Editing a minibinder against a bacterial glycogen-binding domain

A methionine, its flexible nonpolar side chain projecting from a strand, marked the site on the target, an AMP-activated protein kinase glycogen-binding domain-containing protein from Verrucomicrobiota. The binder was a helical miniprotein of 69 residues.

Target sequence: MKWNRLRRKNMKTKGEKVYTSFELKAPSAEEVMVCGDFTEWESKARRLRRLKSGLWKATLKLPRGDHQYRFKVDGMWLNDPSCSGQIDNGLGGLNSIVTVE

Starting binder: SEIERLREALRRLLARLEEVLARSGQSSAAARRMRRIIERNLREADDPAELRDEYDWFAQIVESIERQQ

In silico complex, binder last:
Amino acid sequence: MKWNRLRRKNMKTKGEKVYTSFELKAPSAEEVMVCGDFTEWESKARRLRRLKSGLWKATLKLPRGDHQYRFKVDGMWLNDPSCSGQIDNGLGGLNSIVTVE
Amino acid sequence: SEIERLREALRRLLARLEEVLARSGQSSAAARRMRRIIERNLREADDPAELRDEYDWFAQIVESIERQQ
């Protein structure tokens, strides 16, 4: 598997922004936003689009590296349930981590 | 039956969700909306797969809110 990544080498350079998808299965939600370090948290939060299946999705270009984020679903803060990486946000809660490679 | 078990599980999850939302400081409008959606599924859902998807989503909400506390 590592060799397949090497065959696709150099599609991106360090520091270049990479398309990164955020997805949430939330069949009954009316609004889903992603808020992270890359949106200045709530200030420039991005709205996800709902697909027929009840899956919500947005694609953002992010620099390589780790980014912290959470979803805001109908006014409630939630971690990404598909994400195993989490970090203490210093306020008694957790943020999800996406690693952009 | 699977759907009856899922309905019972969802009722218990609703009770837990309301408790967690009250402790978390989430808005009462969000809590009311969630309750209405769960109650509609309890009344109207007759497809176990759809009900399971709703249960999984609400369970993830409860778990996420609890982790934030």
């Amino acid at each position: 598997m590592k060799w397949n990544r090497l065959r696709r080498k150099n599609m991106k350079t360090k520091g270049e922004k990479v398309y990164t998808s955020f997805e949430l299965k939330a069949p009954s939600a009316e609004e889903v936003m992603v808020c992270g370090d890359f949106t200045e948290w709530e200030s420039k939060a991005r709205r996800l689009r709902r697909l027929k299946s009840g899956l919500w999705k947005a694609t953002l270009k992010l620099p390589r590296g780790d980014h912290q984020y959470r979803f805001k679903v109908d006014g409630m803060w939630l971690n990404d349930p598909s994400c195993s990486g989490q970090i203490d946000n210093g306020l008694g809660g957790l943020n999800s981590i996406v690693t952009v490679e | 039956s699977e759907i009856e078990r899922l309905r019972e599980a969802l009722r218990r999850l609703l009770a837990r969700l309301e408790e967690v939302l009250a402790r978390s400081g989430q808005s009462s409008a969000a809590a009311r909306r969630m309750r209405r959606i769960i109650e509609r599924n309890l009344r109207e859902a007759d497809d176990p797969a759809e009900l399971r998807d709703e249960y999984d989503w609400f369970a993830q909400i409860v778990e996420s809110i609890e982790r934030q506390q």

All structures and binding outcomes described here were computed, and none was measured.

In the starting model, that methionine, target Met76, lay against binder Ala30 and Met34 of helix 2 and Ile61 of helix 3. Binder Trp57 rested on target Ala26, Pro27 and Val73, while salt bridges joined binder Arg33 to target Glu30 and binder Asp53 to target Lys25. A script chose the edits. Each variant was made from, and compared with, the best design so far, called the template.

Ala49Glu added a negative charge at a helix 3 position that had no lasting contact with the target. According to the prediction, the variant bound about as well as the template, and the edit was not kept. The glutamate found no partner either, which probably explains the indifference.

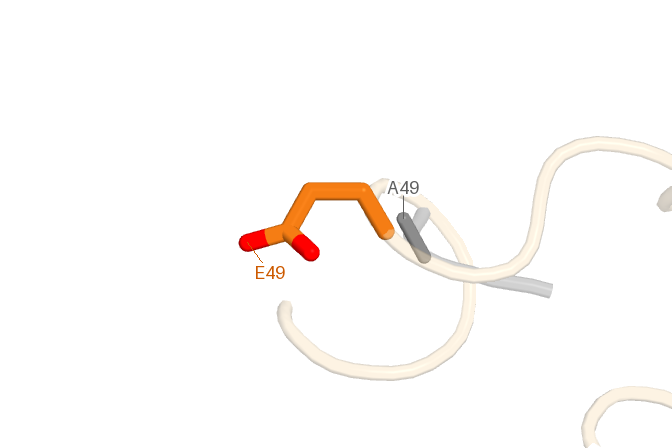
Ala49Glu, with the old side chain gray and the new one orange; target residues, blue in the close-ups, are too distant to appear here. The close-ups each come from a single predicted structure, whose polar contacts are dashed; a bond that most other predictions lack is treated as absent in the text.

Ser64Gln lengthened a helix 3 residue that touched target Leu78 and hydrogen-bonded to the backbone of target Asn79. In this binder, the edit boosted predicted binding, and the variant became the template. The glutamine kept the hydrogen bond and lay against both residues, suggesting that its longer chain covered more surface while still satisfying the backbone. Elsewhere, binder Asp53 settled against target Lys25, and binder Gln68 lost a hydrogen bond to the backbone of target Trp77.

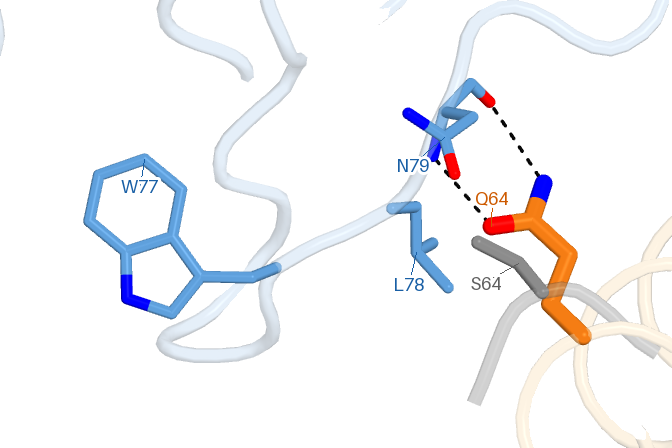
Ser64Gln beside target Trp77, Leu78 and Asn79.

Glu54Asn shortened and neutralized a helix 3 residue that leaned on target Pro27 and hydrogen-bonded to target Ser28. The variant's computed affinity was higher than the template's, so the edit was carried forward. The asparagine only grazed those two residues, but binder Leu21 and Gln26 now met target Met76, and Gln26 hydrogen-bonded to the backbone of target Trp77. The benefit may have come from a reseating of the binder that allowed these distant contacts.

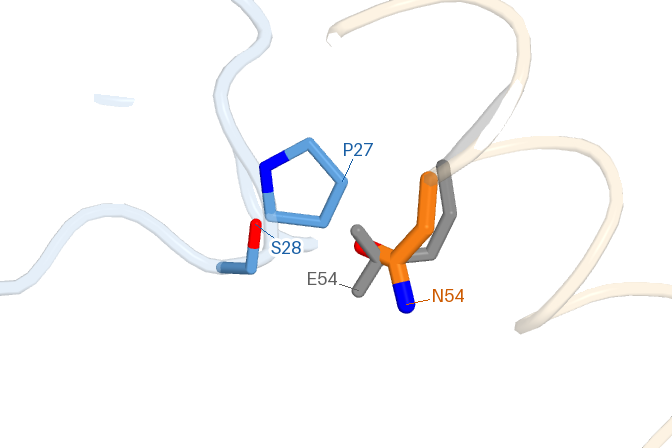
Glu54Asn beside target Pro27 and Ser28.

Leu21Tyr placed an aromatic ring in helix 1, where the leucine touched target Met76. As modeled, it appeared to impair binding, and the template was retained. The tyrosine made no consistent target contact. Its larger, more rigid side chain presumably could not occupy the leucine's place beside the methionine.

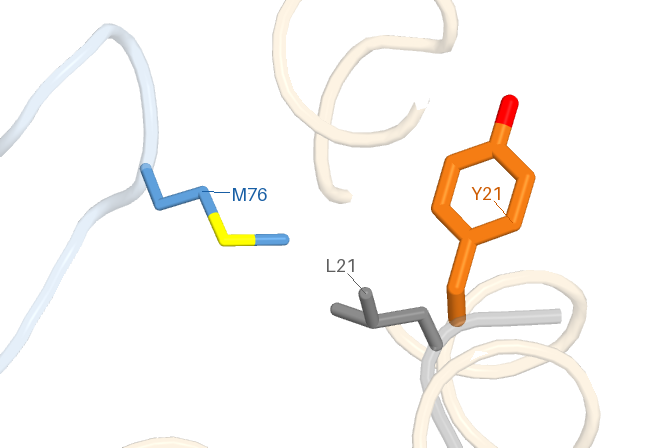
Leu21Tyr beside target Met76.

Arg40Leu replaced a helix 2 arginine that formed a salt bridge with target Glu30. The model estimated that the edit diminished binding, and it was dropped. The leucine did not engage the target. Although binder Arg33 now rested against Glu30, binder Leu21, Gln26 and Ala30 lost contacts along target Gly75 to Trp77. The charge pair may therefore have helped to orient the whole binder.

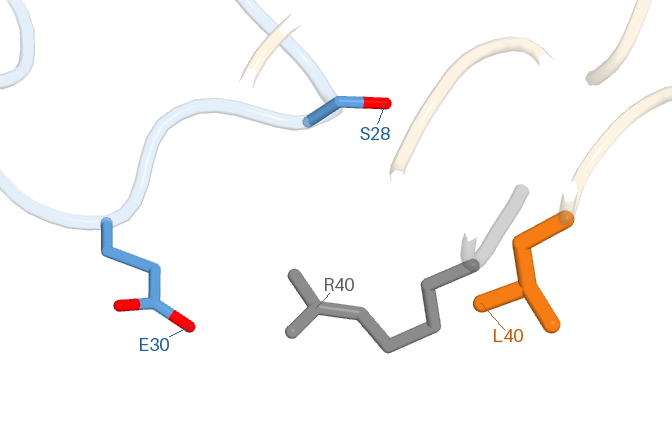
Arg40Leu beside target Ser28 and Glu30.

Arg36Lys kept the positive charge of another helix 2 arginine paired with target Glu30. The predicted change in binding was negligible, and the template stood. The lysine did not maintain the salt bridge. That bridge was apparently dispensable, perhaps because binder Arg33 and Arg40 could serve the same carboxylate.

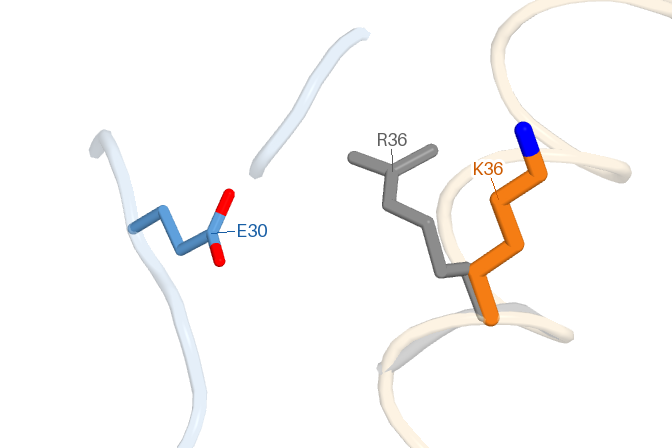
Arg36Lys beside target Glu30.

Arg67Glu reversed a charge near the end of helix 3, where the arginine had no regular target partner. The variant was predicted to bind much as the template did and was set aside. The glutamate also stayed free of the target, consistent with a position outside the working interface.

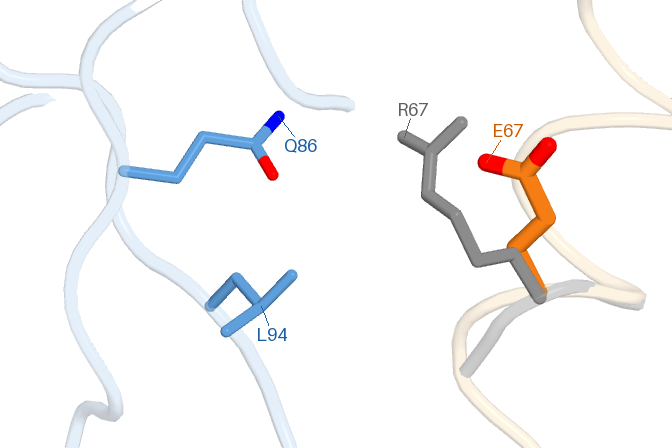
Arg67Glu with target Gln86 and Leu94.

Gln26Phe altered a binder loop residue that lay against target Met76 and Trp77 and hydrogen-bonded to the Trp77 backbone. The edit reduced modeled binding and was not kept. The phenylalanine held no target contact, and the binder shifted: its Leu21 and Ala30 left target Met76 and Gly75, respectively, while its Arg33 traded contact with target Asp74 for contacts with Ser28 and Glu30. A phenyl ring cannot replace an amide's hydrogen bond, which likely released the loop.

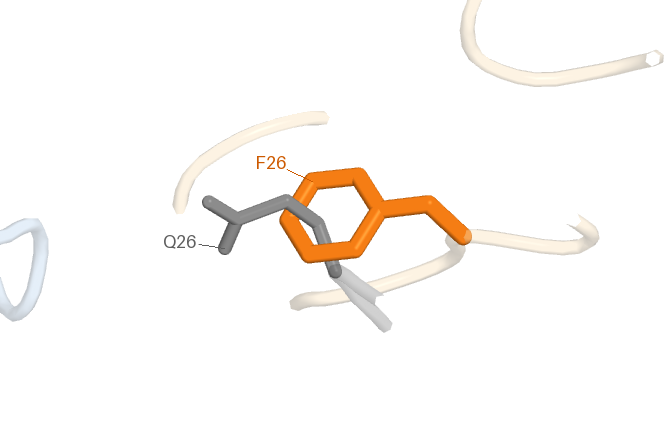
Gln26Phe, with the old binder laid onto the new pose and no target residue near enough to draw.

Gln26Lys exchanged the same amide, with its hold on target Met76 and Trp77, for a flexible, positively charged side chain. Expected affinity was far lower than the template's, and the glutamine stayed. The model could not place this variant on the target reliably, so no new contacts could be read. Length and polarity alone were seemingly not enough at this position.

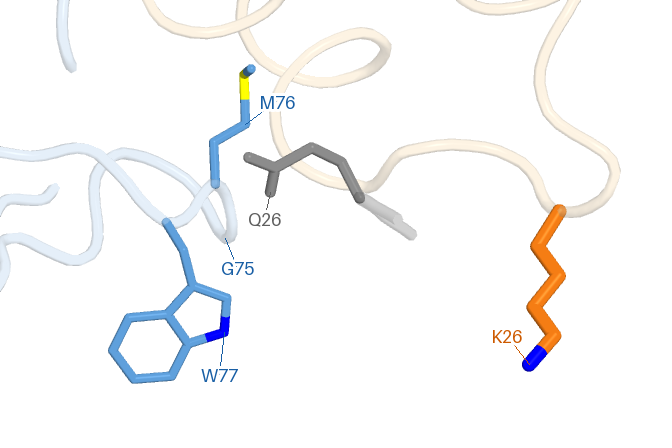
Gln26Lys laid onto the template's pose, with target Gly75, Met76 and Trp77.

Gln64Gly removed the helix 3 side chain that covered target Leu78 and Asn79 and bonded to the Asn79 backbone. In the model, this appeared to impair binding severely, and the edit was discarded. The glycine retained none of those contacts, and a new hydrogen bond from binder Gln68 to target Arg70 did not compensate. Besides leaving the surface uncovered, glycine may have loosened the helix.

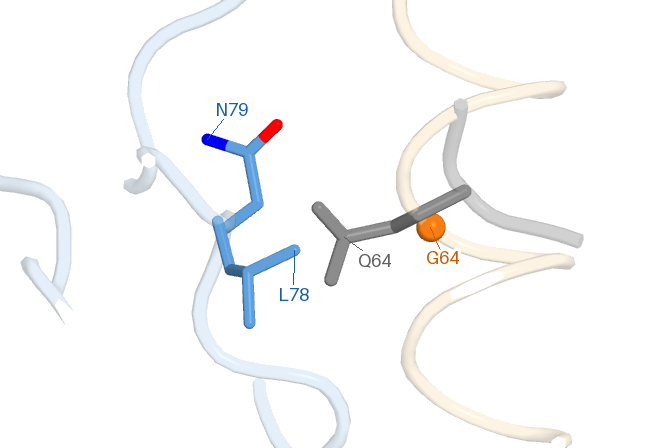
Gln64Gly beside target Leu78 and Asn79.

Asp53Tyr put a neutral aromatic residue in place of the helix 3 aspartate paired with target Lys25. The calculation indicated greatly diminished binding, so the template was unchanged. No dependable arrangement of the complex emerged. Loss of the salt bridge, the bulk of the ring, or both could have been responsible.

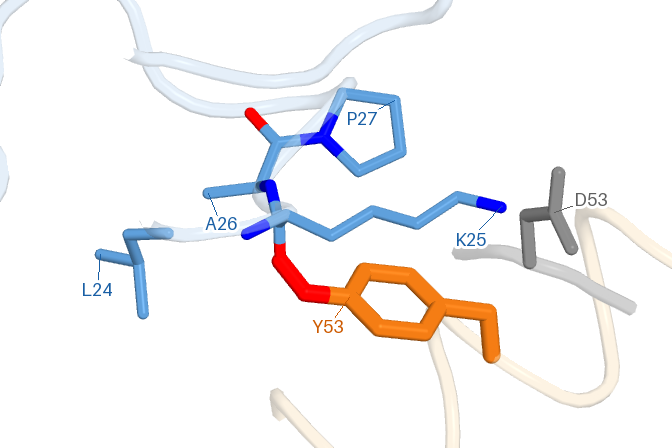
Asp53Tyr beside target Leu24, Lys25, Ala26 and Pro27.

Ala30Tyr enlarged a small helix 2 residue nestled against target Gly75 and Met76. The predicted effect was a large decrease in binding, and the alanine was retained. The variant's position on the target was uncertain. A methyl group facing a glycine permits a close approach, and there was probably no room for a tyrosine.

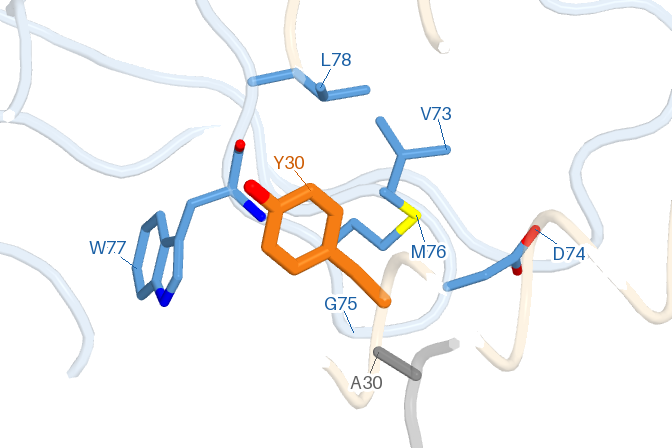
Ala30Tyr laid onto the template's pose, with target residues Val73 through Leu78.

Gln26Ala trimmed away the loop side chain that reached target Met76 and Trp77. According to the prediction, the variant bound far worse than the template, and it was dropped. The alanine made no stable contact, and binder Leu21 and Ala30 again parted from target Met76 and Gly75. Binder Arg33 gave up its salt bridge with target Glu30 and moved to target Met76 and the Asp74 backbone. Because a small residue also fared poorly, the missing glutamine contacts seemed a better explanation than crowding.

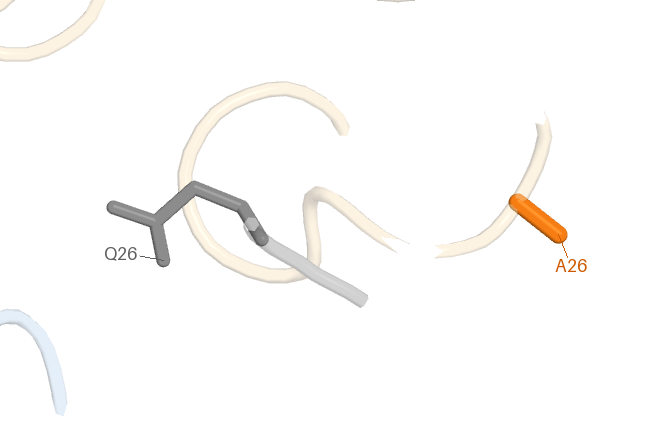
Gln26Ala, with the old binder laid onto the new pose and no target residue within drawing range.

Gln26Ile offered a branched, nonpolar side chain where the glutamine met target Met76 and Trp77. In this binder, it reduced computed binding and was not adopted. The isoleucine gained no firm contact, binder Leu21 and Ala30 both lost target Met76, and Ala30 lost target Gly75 as well. A new hydrogen bond between binder Asn41 and target Ser28 apparently could not offset the loss of the loop's anchor.

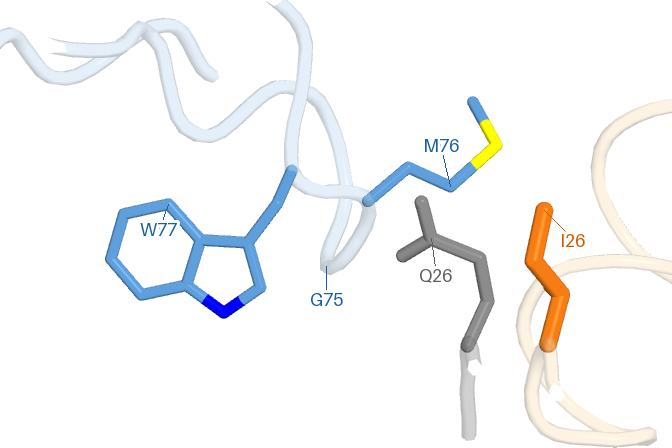
Gln26Ile beside target Gly75, Met76 and Trp77.

Arg67Asp put a short acidic side chain in place of the helix 3 arginine that stood clear of the target. Predicted affinity was about the same as the template's, and the arginine remained. The aspartate, like the glutamate before it, formed no persistent contact, suggesting that charge mattered little here.

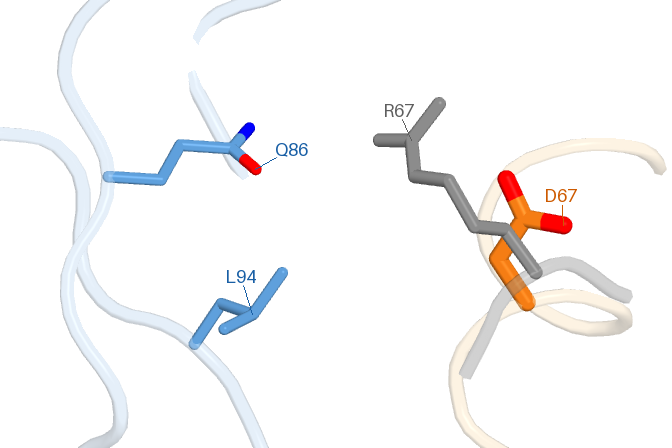
Arg67Asp with target Gln86 and Leu94.

Asp53Phe replaced the salt-bridge partner of target Lys25 with a wholly nonpolar ring. When modeled, the edit appeared to weaken binding greatly, and it was rejected. As with tyrosine, the binder had no convincing placement. Both edits removed charge and added bulk, so the two effects could not be separated.

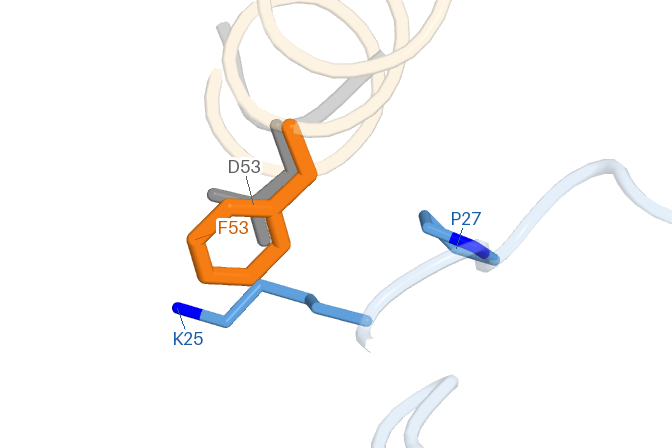
Asp53Phe beside target Lys25 and Pro27.

Ile65Leu moved the branch point of a helix 3 side chain that only brushed target Met76. The model estimated that it boosted binding, and the variant became the template. The leucine lightly touched target Met76 and Leu78, and binder Asn41 gained a hydrogen bond to target Ser28. These small changes did not clearly explain the gain, though leucine's greater preference for helices may have contributed.

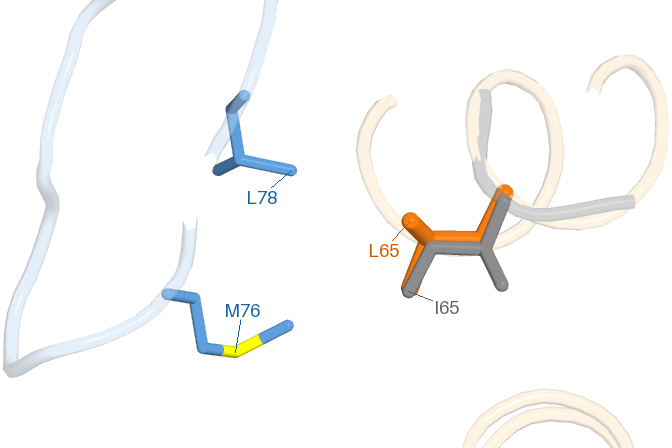
Ile65Leu beside target Met76 and Leu78.

Gln26Ile was then made on the new template, in which the glutamine still touched target Met76 and bonded to the backbone of target Trp77. The computed result was a decrease in binding, and the edit was not kept. This time the isoleucine did rest on Met76, but without the hydrogen bond. Binder Ile61 moved from target Leu78 to Met76, binder Ala30 lost Met76, and binder Asn41 lost its bond to target Ser28. Nonpolar contact alone thus seemed a poor substitute for the amide.

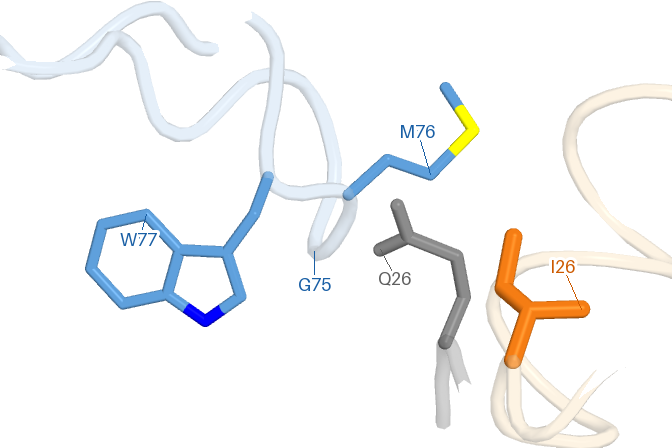
Gln26Ile in the Leu65 template, beside target Gly75, Met76 and Trp77.

The best design overall combined Ser64Gln, Glu54Asn and Ile65Leu. It was predicted to bind far better than the starting binder, and its interface was modeled with confidence.

Final binder: SEIERLREALRRLLARLEEVLARSGQSSAAARRMRRIIERNLREADDPAELRDNYDWFAQIVEQLERQQ

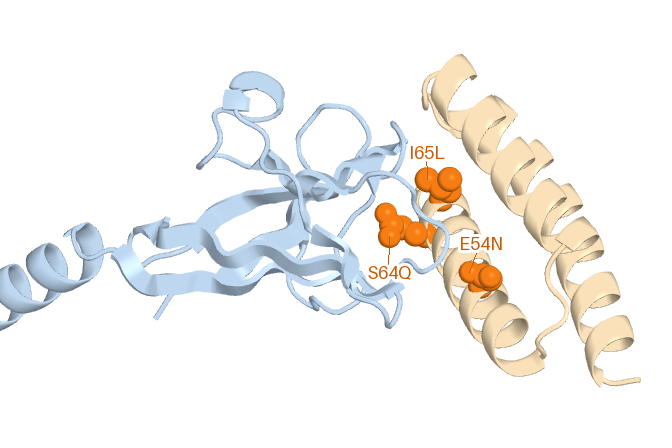
The whole final complex, with the target pale blue, the binder pale orange and the side chains that differ from the start as orange spheres.

For this target, the predictions favored a nonpolar cover over target Met76 and Leu78, flanked by amides that reached the target backbone. Binder Ala30, Met34 and Ile61 supplied the cover, with leucine preferred at binder positions 21 and 65. Binder Gln26 bonded to the backbone of target Trp77, and binder Gln64 to that of target Asn79. Binder Trp57 spanned target Leu24, Ala26, Pro27, Val73 and Leu78, although it, like Met34 and Ile61, was never edited.

Around this core, the predictions favored aspartate at binder position 53 facing target Lys25, arginine at binder position 40 facing target Glu30, and asparagine over glutamate at binder position 54, which hydrogen-bonded to target Ser28 in the final model. Binder positions 36, 49 and 67 tolerated the edits tried. The predictions argued against aromatic rings at binder positions 21, 30 and 53, leucine at 40, glycine at 64, and every tested replacement for Gln26.